Interviewer: A methionine sits amid the greasy helical face that forms this site on our target, a chitin-binding type-3 domain-containing protein.

The target reads: MRTDIMAQAQAIRASMDAAAVVLTDAQAAAAPLLYRPWDGEGAAYAAGDRRLYGGYVYKCLQAHTSQSGWNPADAPSLWAQVLIPDPAVIPEWQQPESTNPYMTGDKVTHGGKTWRSTCDNNVWEPGVYGWEEV

The starting minibinder, 71 residues long, reads: DRAEALRELLEALELNPEDFEGETPEEAVERILSTLAKVFRGLGIDFSPIEYRFRRLVRRVLGVELPAAEQ

Folding the sequences together gives this model.
Amino acid sequence: MRTDIMAQAQAIRASMDAAAVVLTDAQAAAAPLLYRPWDGEGAAYAAGDRRLYGGYVYKCLQAHTSQSGWNPADAPSLWAQVLIPDPAVIPEWQQPESTNPYMTGDKVTHGGKTWRSTCDNNVWEPGVYGWEEV
Amino acid sequence: DRAEALRELLEALELNPEDFEGETPEEAVERILSTLAKVFRGLGIDFSPIEYRFRRLVRRVLGVELPAAEQ
Repeated sequence: MRTDIMAQAQAIRASMDAAAVVLTDAQAAAAPLLYRPWDGEGAAYAAGDRRLYGGYVYKCLQAHTSQSGWNPADAPSLWAQVLIPDPAVIPEWQQPESTNPYMTGDKVTHGGKTWRSTCDNNVWEPGVYGWEEV
Repeated sequence: DRAEALRELLEALELNPEDFEGETPEEAVERILSTLAKVFRGLGIDFSPIEYRFRRLVRRVLGVELPAAEQ
């Protein structure tokens, strides 16, 4: 029944909205699907509001009423993209600086293999110490 | 039409189908479920009731039975 489906979907949407309010910027950028799409047809936005646009989460910078020409990608005075490093890409291992070591669970590629760090503050090369092949 | 069914599911969740362009219904559903699990478990919230509801919704709209964890 269509009404039944909508009720279940609305409950899930409500749970998503409740979670979306409490996430940090880093968490929000890592979970963009949690956020409602931007509405460009006269929606009222407040500073701090987060919306999904073009696959990214944007944060509203100042209160305004939306217009179709003020989409987040084209309105940097009204929206700023919430950014994190892309966690889905497993980067090639690079010798870290003392202030930016790898942490337990971090993944890198090295020597044609994929490795996972087994320790915090990991500054070692994969294959020497502190990494397990995955 | 499975593409139309996926569009219906996404619109009911108030998601934009364009964000899933090029994905099969199974891929889209798995990505949503993975996102929900990551968020709710990361917040320390019991994900089981939400997961149950989502899987039921997917079954009703798409006819897809996502793999369940074995006991």

What surrounds that methionine?

Designer: Target Met16 shares its helix with Ile5, Ala9, Ile12 and Ala19, with Leu33, Leu34 and Arg36 nearby. Every structure and outcome here is a prediction, and no binding measurement is involved.

Interviewer: The residues swapped are always the binder's, and those they touch are the target's. We start with aspartate in place of loop residue Glu14, which pairs with Arg36; methionine in place of Ile32, grazing Leu33; and isoleucine in place of helix 3's Leu57, against Ile5, Ala9 and Ile12. Any predicted binding penalty?

Designer: None, and no bonus, so the starting design remains the running best. The salt bridge survives and Ile57 covers the same patch plus Gln8, suggesting like replaces like.

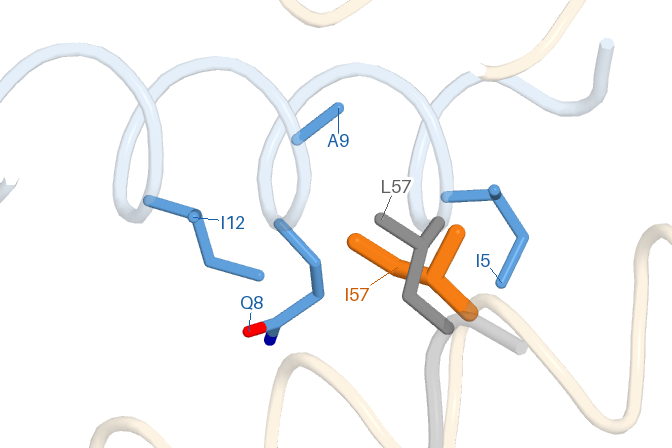
Isoleucine in place of Leu57 beside Ile5, Gln8, Ala9 and Ile12, with old side chains gray, new ones orange and target residues blue. Throughout, dashed lines are the polar contacts of just the one model drawn; the text goes by what most predictions agree on, which may be fewer bonds.

Interviewer: Take methionine in place of both Ile32, near Leu33, and Leu43, which meets Ala19, Val22 and Leu23 from helix 2. Does that do anything to predicted binding?

Designer: Yes, it weakens it. Met32 settles against Leu33, but Met43 retains only Ala19. Branched leucine probably fills that hydrophobic patch better.

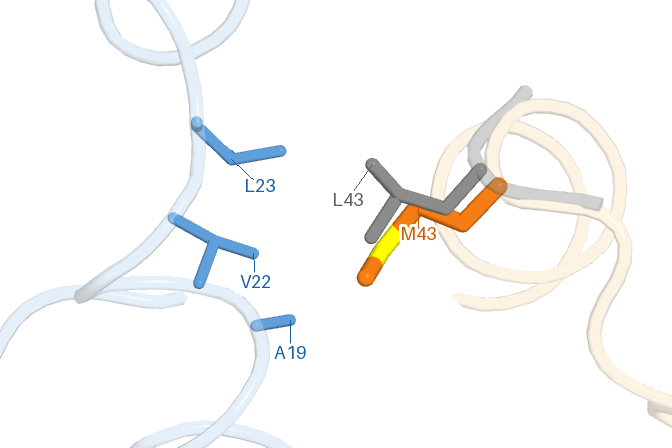
Methionine in place of Leu43, near Ala19, Val22 and Leu23.

Interviewer: Try phenylalanine in place of Val39, which touches Leu34, and alanine in place of Arg60, which pairs with Asp4 and touches Ile5. True or false: this would outperform the running best in modelled binding.

Designer: False, it would badly underperform. Phe39 moves to Gln27, Ala30 and Ala31, binder Lys38 loses its hydrogen bond, and the Asp4 salt bridge goes. Neither swap can be singled out.

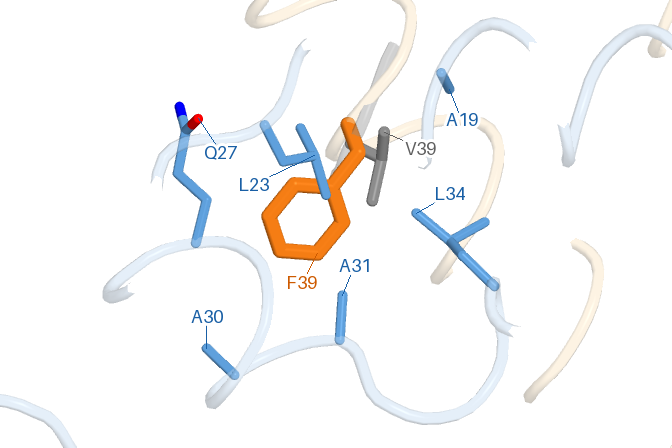
Phenylalanine in place of Val39, near Gln27, Ala30, Ala31 and Leu34.

Interviewer: Choose a predicted label, beneficial, detrimental or neutral, for phenylalanine in place of Leu57 and aspartate in place of Arg60, both touching Ile5.

Designer: Beneficial, and both carry forward. Phe57 keeps leucine's contacts and adds a backbone hydrogen bond to Gln8, which Asp60 also bonds. The larger ring and new bonds plausibly outweigh the lost Asp4 salt bridge.

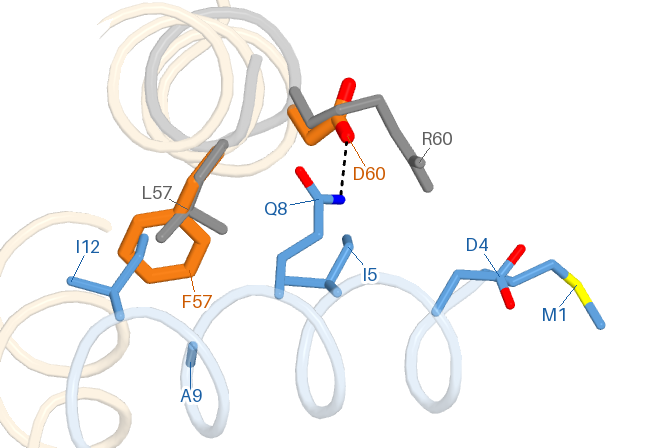
Phenylalanine in place of Leu57 and aspartate in place of Arg60, near Asp4, Ile5, Gln8 and Ile12.

Interviewer: Consider aspartate in place of Glu14, by Arg36; serine in place of Asn16, on Pro37; leucine in place of Asp19, on Leu52; and arginine in place of Lys38, bonded to Ala30's backbone. With only these differences, would predicted binding stay the same?

Designer: No, it would increase, so all four stay. Asp14 adds a backbone bond to Arg13, Ser16 makes only light contact, and Arg38 preserves lysine's bond. Leu19 spans Leu33 and Leu52, which likely suit a hydrocarbon better than a charge.

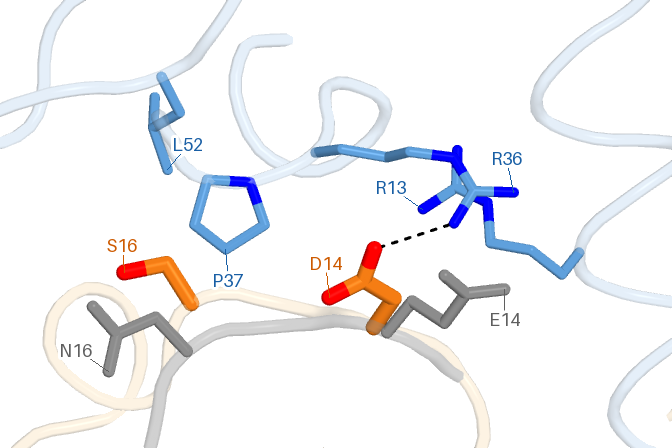
Aspartate in place of Glu14 and serine in place of Asn16, near Arg13, Arg36, Pro37 and Leu52.

Interviewer: Any computed penalty from tryptophan in place of Leu15, on Met16; valine in place of Arg38, bonded to Ala30; and tyrosine in place of Val61, on Met1?

Designer: Yes, a large one. Trp15 reaches Leu33 and Tyr61 meets Arg2, but Val38 cannot make arginine's bond and the binder shifts. The added bulk may disturb its seating.

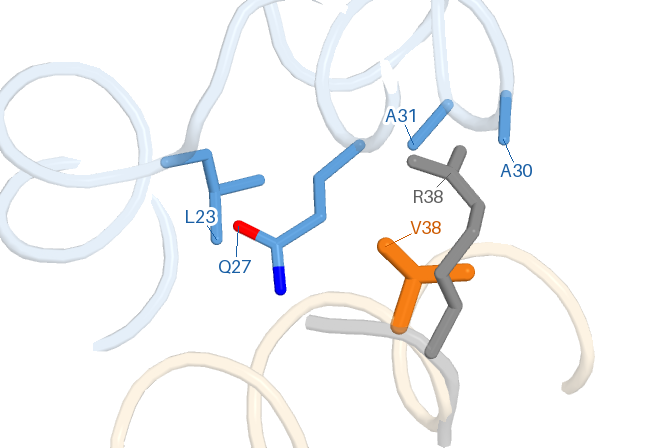
Valine in place of Arg38, near Gln27, Ala30 and Ala31, with the old binder overlaid on the new pose.

Interviewer: Now leucine in place of Ala12, on Met1; tryptophan in place of helix 1's Leu13, on Ala9, Ile12 and Met16; and valine in place of Leu43, on Ala19, Val22 and Leu23. Does predicted binding change at all?

Designer: Yes, it weakens sharply. Both larger residues gain contacts, but Val43 reaches only Val22, and binder Leu15 leaves Met16. Extra contact in one spot may cost fit elsewhere.

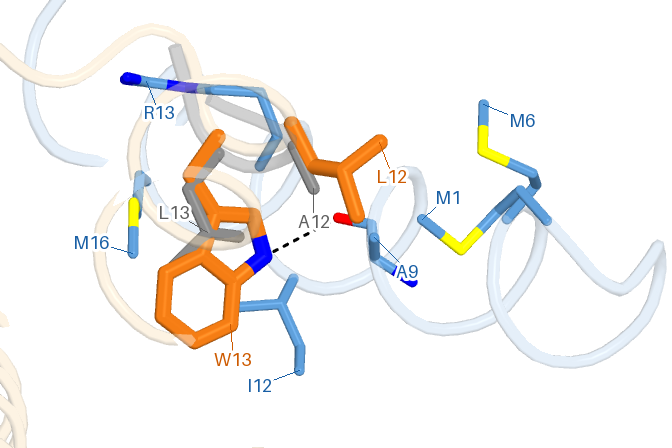
Tryptophan in place of Leu13 and leucine in place of Ala12, near Met6, Ala9, Ile12 and Met16, with the old binder overlaid.

Interviewer: True or false: methionine in place of Glu18, skimming Gly54 and Gly55, with glycine in place of Arg38, bonded to Ala30, is predicted to beat the running best.

Designer: False, it falls far behind. Met18 rests on Gly54, but Gly38 loses contact, and glycine may also loosen helix 2.

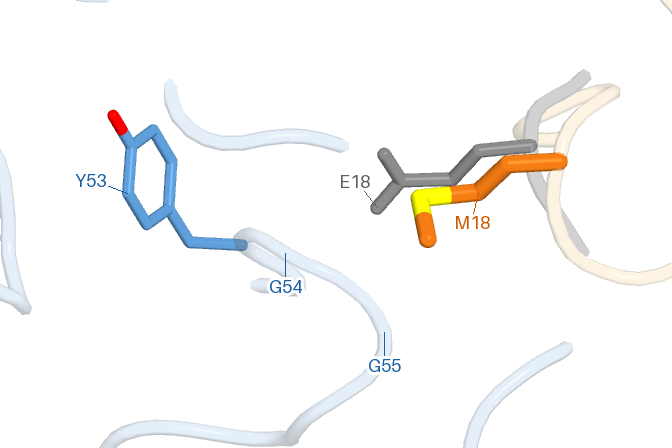
Methionine in place of Glu18, near Tyr53, Gly54 and Gly55.

Interviewer: Which predicted label fits methionine in place of Glu23 and glutamate in place of Pro49, both clear of the target?

Designer: Neutral, so neither is kept. The replacements make no lasting contact either, which probably explains the tie.

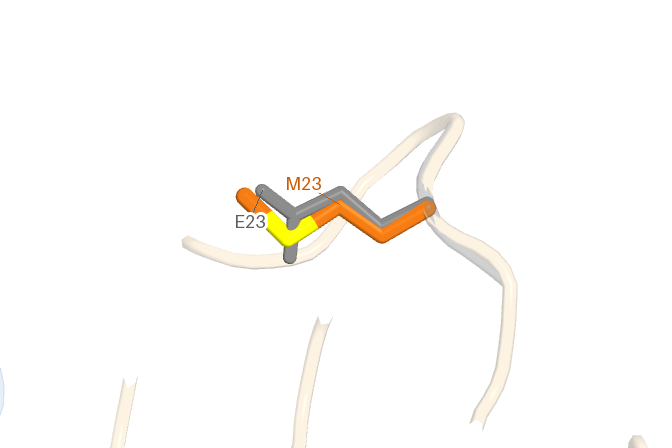
Methionine in place of Glu23, with the old binder overlaid and no target residue close enough to draw.

Interviewer: Would modelled binding hold with threonine in place of Glu18, near Gly54; isoleucine in place of Leu36, on Met16; and glycine in place of Phe40, on Ser15 and Ala19?

Designer: No, it would drop steeply. All three lose contact. Removing the ring probably leaves a hollow over those small target residues.

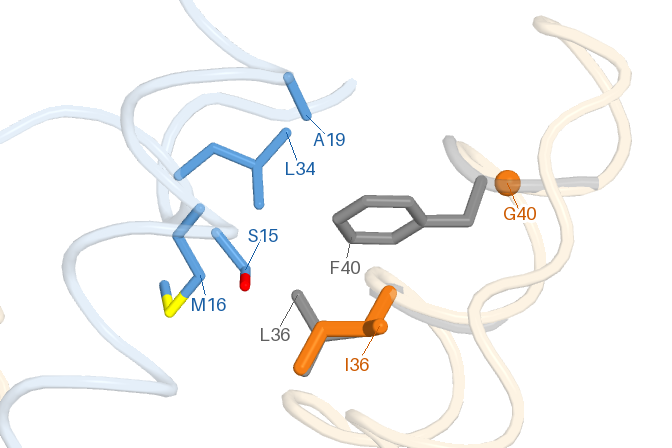
Glycine in place of Phe40 and isoleucine in place of Leu36, near Ser15, Met16 and Ala19.

Interviewer: Any predicted penalty from isoleucine in place of Leu15, on Met16; valine in place of Ile50, brushing Ser15; and proline in place of Glu70, off the interface?

Designer: None; it's a bonus, and all three carry forward. Ile15 holds Met16, Val50 settles onto Ser15, and Pro70 stays clear. The fit may be snugger, though the contacts explain little.

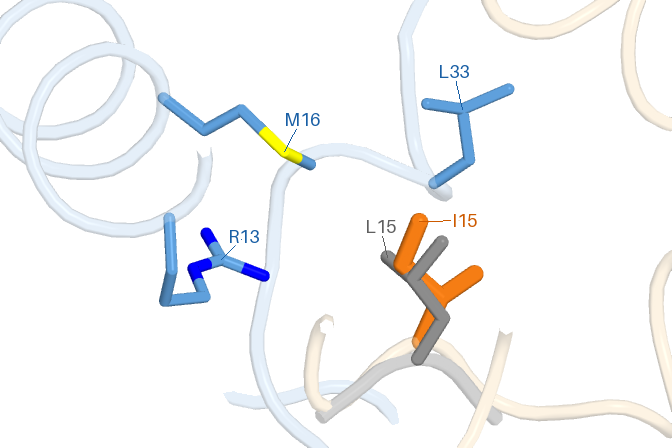
Isoleucine in place of Leu15, near Arg13, Met16 and Leu33.

Interviewer: This round has leucine in place of Asp14, paired with Arg36; glutamine in place of Glu18, now bonded to Gly54 and Gly55; alanine in place of Leu19, on Leu33 and Leu52; and tyrosine in place of Arg56, grazing Gln8. Does it affect computed binding?

Designer: Yes, it weakens it greatly. Leu14 cannot form the salt bridge, and the other three make no stable contact. The loop seems to lose several holds at once.

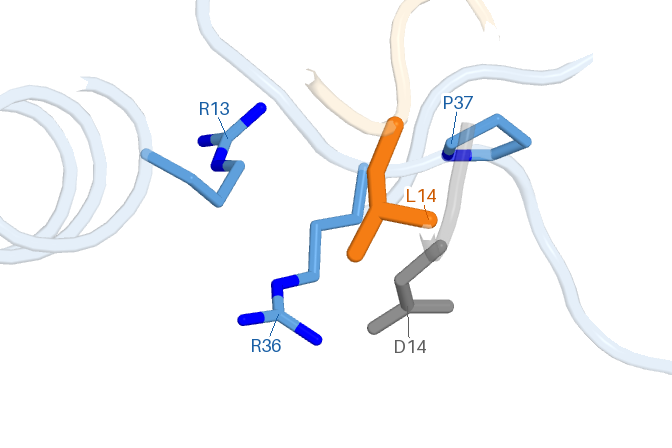
Leucine in place of Asp14, near Arg13, Arg36 and Pro37.

Interviewer: True or false: alanine in place of Leu13, on Ala9 and Ile12, with asparagine in place of Arg31, grazing Leu33, would bind better in the model.

Designer: False, it does far worse, and its placement is too uncertain to read contacts. Losing leucine's hydrophobic anchor is a plausible cause, though not isolated.

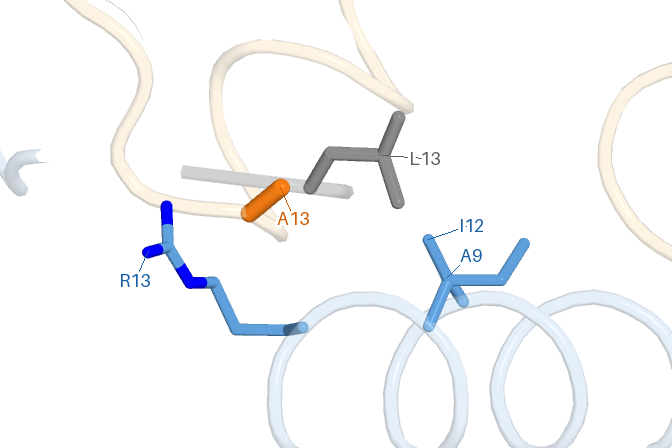
Alanine in place of Leu13, near Ala9, Ile12 and Arg13, overlaid on the earlier pose.

Interviewer: Label the prediction for threonine in place of Leu9, lysine in place of Ser16 and histidine in place of Arg31. The originals just brush Met1, Pro37 with Leu52, and Leu33, respectively.

Designer: Detrimental. Lys16 lies against Pro37 and Leu52, but binder Glu18 loses its bond to Gly55. The longer side chain may displace the loop.

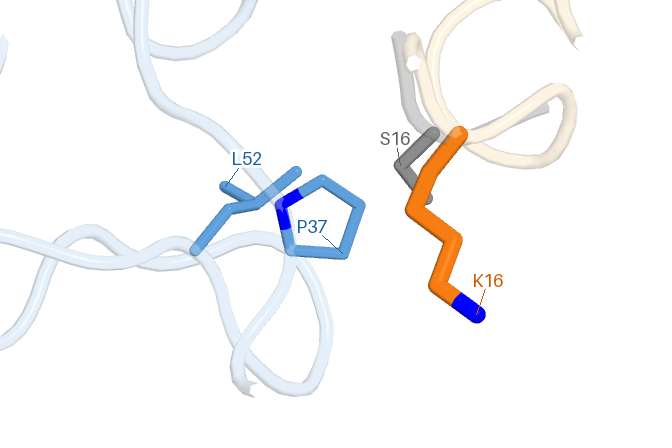
Lysine in place of Ser16, near Pro37 and Leu52.

Interviewer: Take glutamate in place of Asp60, bonded to Gln8, plus three swaps off the interface: glutamine in place of Leu33 and isoleucine in place of both Val64 and Ala69. Would predicted binding stay the same?

Designer: Yes, about the same, so none is kept. Glu60 drops the Gln8 bond, suggesting it is dispensable, and the others remain clear.

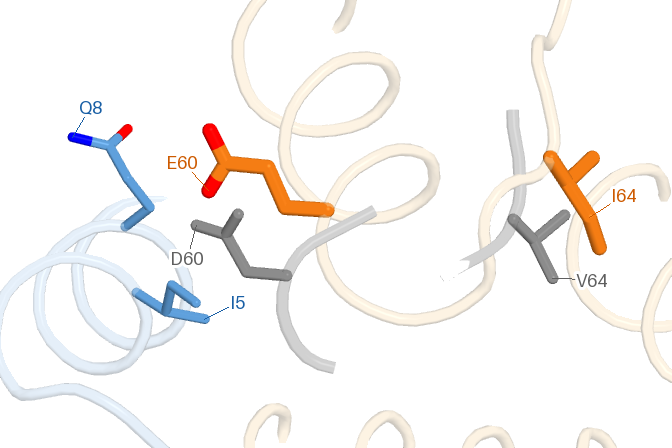
Glutamate in place of Asp60 and isoleucine in place of Val64, with Ile5 and Gln8 shown.

Interviewer: Any modelled penalty from alanine in place of Arg38, bonded to Ala30; arginine in place of Phe40, on Ser15 and Ala19; and leucine in place of Phe54, on Ile12?

Designer: Yes, a heavy one. The pose shifts, Ala38 and Arg40 lose contact, and Leu54 moves to Ile5. A charge probably suits Phe40's largely nonpolar surroundings poorly.

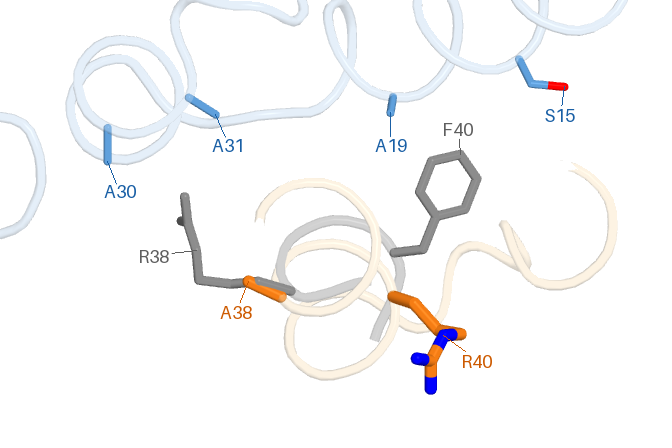
Arginine in place of Phe40 and alanine in place of Arg38, near Ser15, Ala19 and Ala30.

Interviewer: Next, tyrosine in place of Asp14, paired with Arg36; valine in place of Ile32, on Leu33; phenylalanine in place of Val39, on Leu23 and Leu34; and isoleucine in place of Phe57, on Ile5, Ala9 and Ile12. Does predicted binding move?

Designer: Not really, so the running best stands. Tyr14 lies against Arg13 and Arg36, Ile57 covers the same patch, and Phe39 adds Ala30 and Ala31. That packing may offset the lost salt bridge and binder Arg38's lost bond. Phe39 is evidently tolerable in this company.

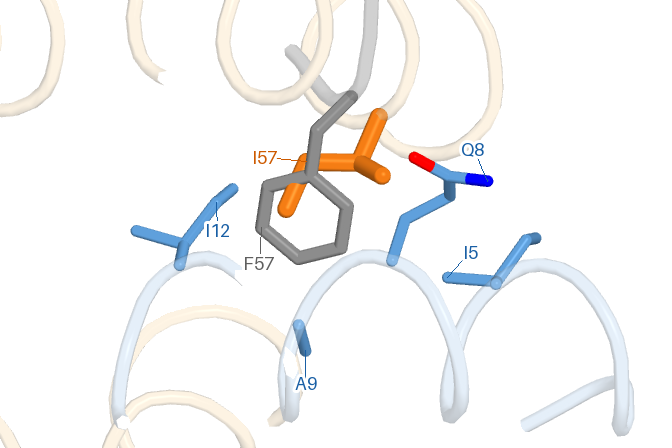
Isoleucine in place of Phe57, near Ile5, Gln8, Ala9 and Ile12.

Interviewer: Try leucine in place of Ile32, on Leu33; tyrosine in place of Leu43, on Ala19, Val22 and Leu23; and histidine in place of Arg56, near Gln8. True or false: predicted binding improves.

Designer: False, it falls sharply. Leu32 and His56 keep the old contacts, while Tyr43 bonds to Gln27 but abandons Ala19 and Val22. Like methionine and valine, it seems a poorer fit than leucine.

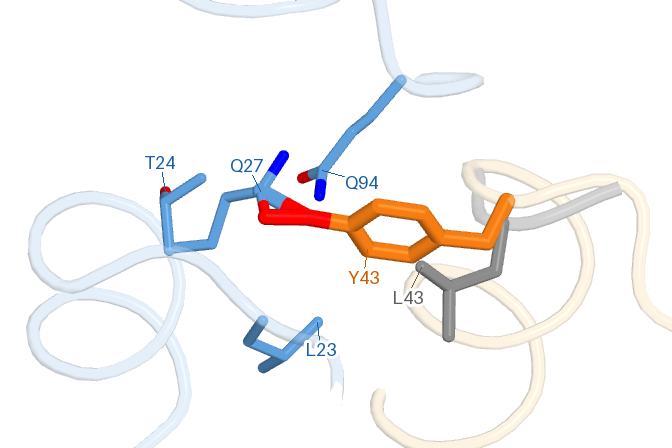
Tyrosine in place of Leu43, near Leu23 and Gln27, with the old binder overlaid.

Interviewer: Choose a predicted label for phenylalanine in place of Leu9, brushing Met1; tyrosine in place of Arg38, bonded to Ala30; valine in place of Arg56, near Gln8; and glutamate in place of Asp60, bonded to Gln8.

Designer: Detrimental. Glu60 finds a salt bridge with Arg2, but the other three have no stable contact, which may outweigh it.

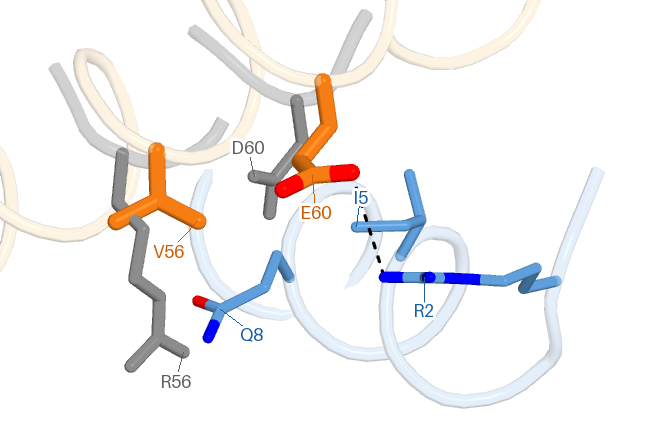
Glutamate in place of Asp60 and valine in place of Arg56, near Arg2, Ile5 and Gln8.

Interviewer: Which design comes out best?

Designer: The one from round eleven, predicted to bind far better than the start, with a confidently modelled interface.

It reads: DRAEALRELLEALDISPELFEGETPEEAVERILSTLARVFRGLGIDFSPVEYRFRRFVRDVLGVELPAAPQ

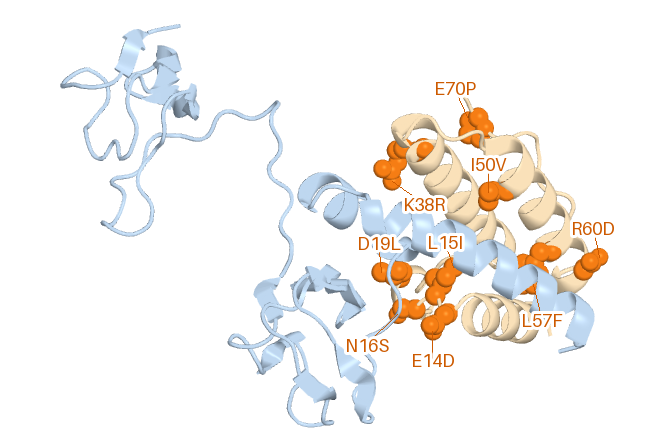
The final complex, target pale blue and binder pale orange, with side chains that differ from the start as orange spheres.

Interviewer: What does this target want?

Designer: The predictions favor hydrophobic coverage of its long helix: binder Leu13, Phe54 and Phe57 around Ile12, Ile15 and Leu36 on Met16, Phe40 over Ala19, and Leu43 against Val22 and Leu23. Around that core they favor binder Leu19 between Leu33 and Leu52, acids at positions 14 and 18 facing Arg36 and the glycine loop, and a long, basic residue at 38 near Ala30.

Positions 14, 39, 57 and 60 allow some variety. Since swaps come in groups, individual credit is uncertain, but the predictions argue against shrinking or charging Phe40, resizing Leu13, or replacing Leu43 or Arg38.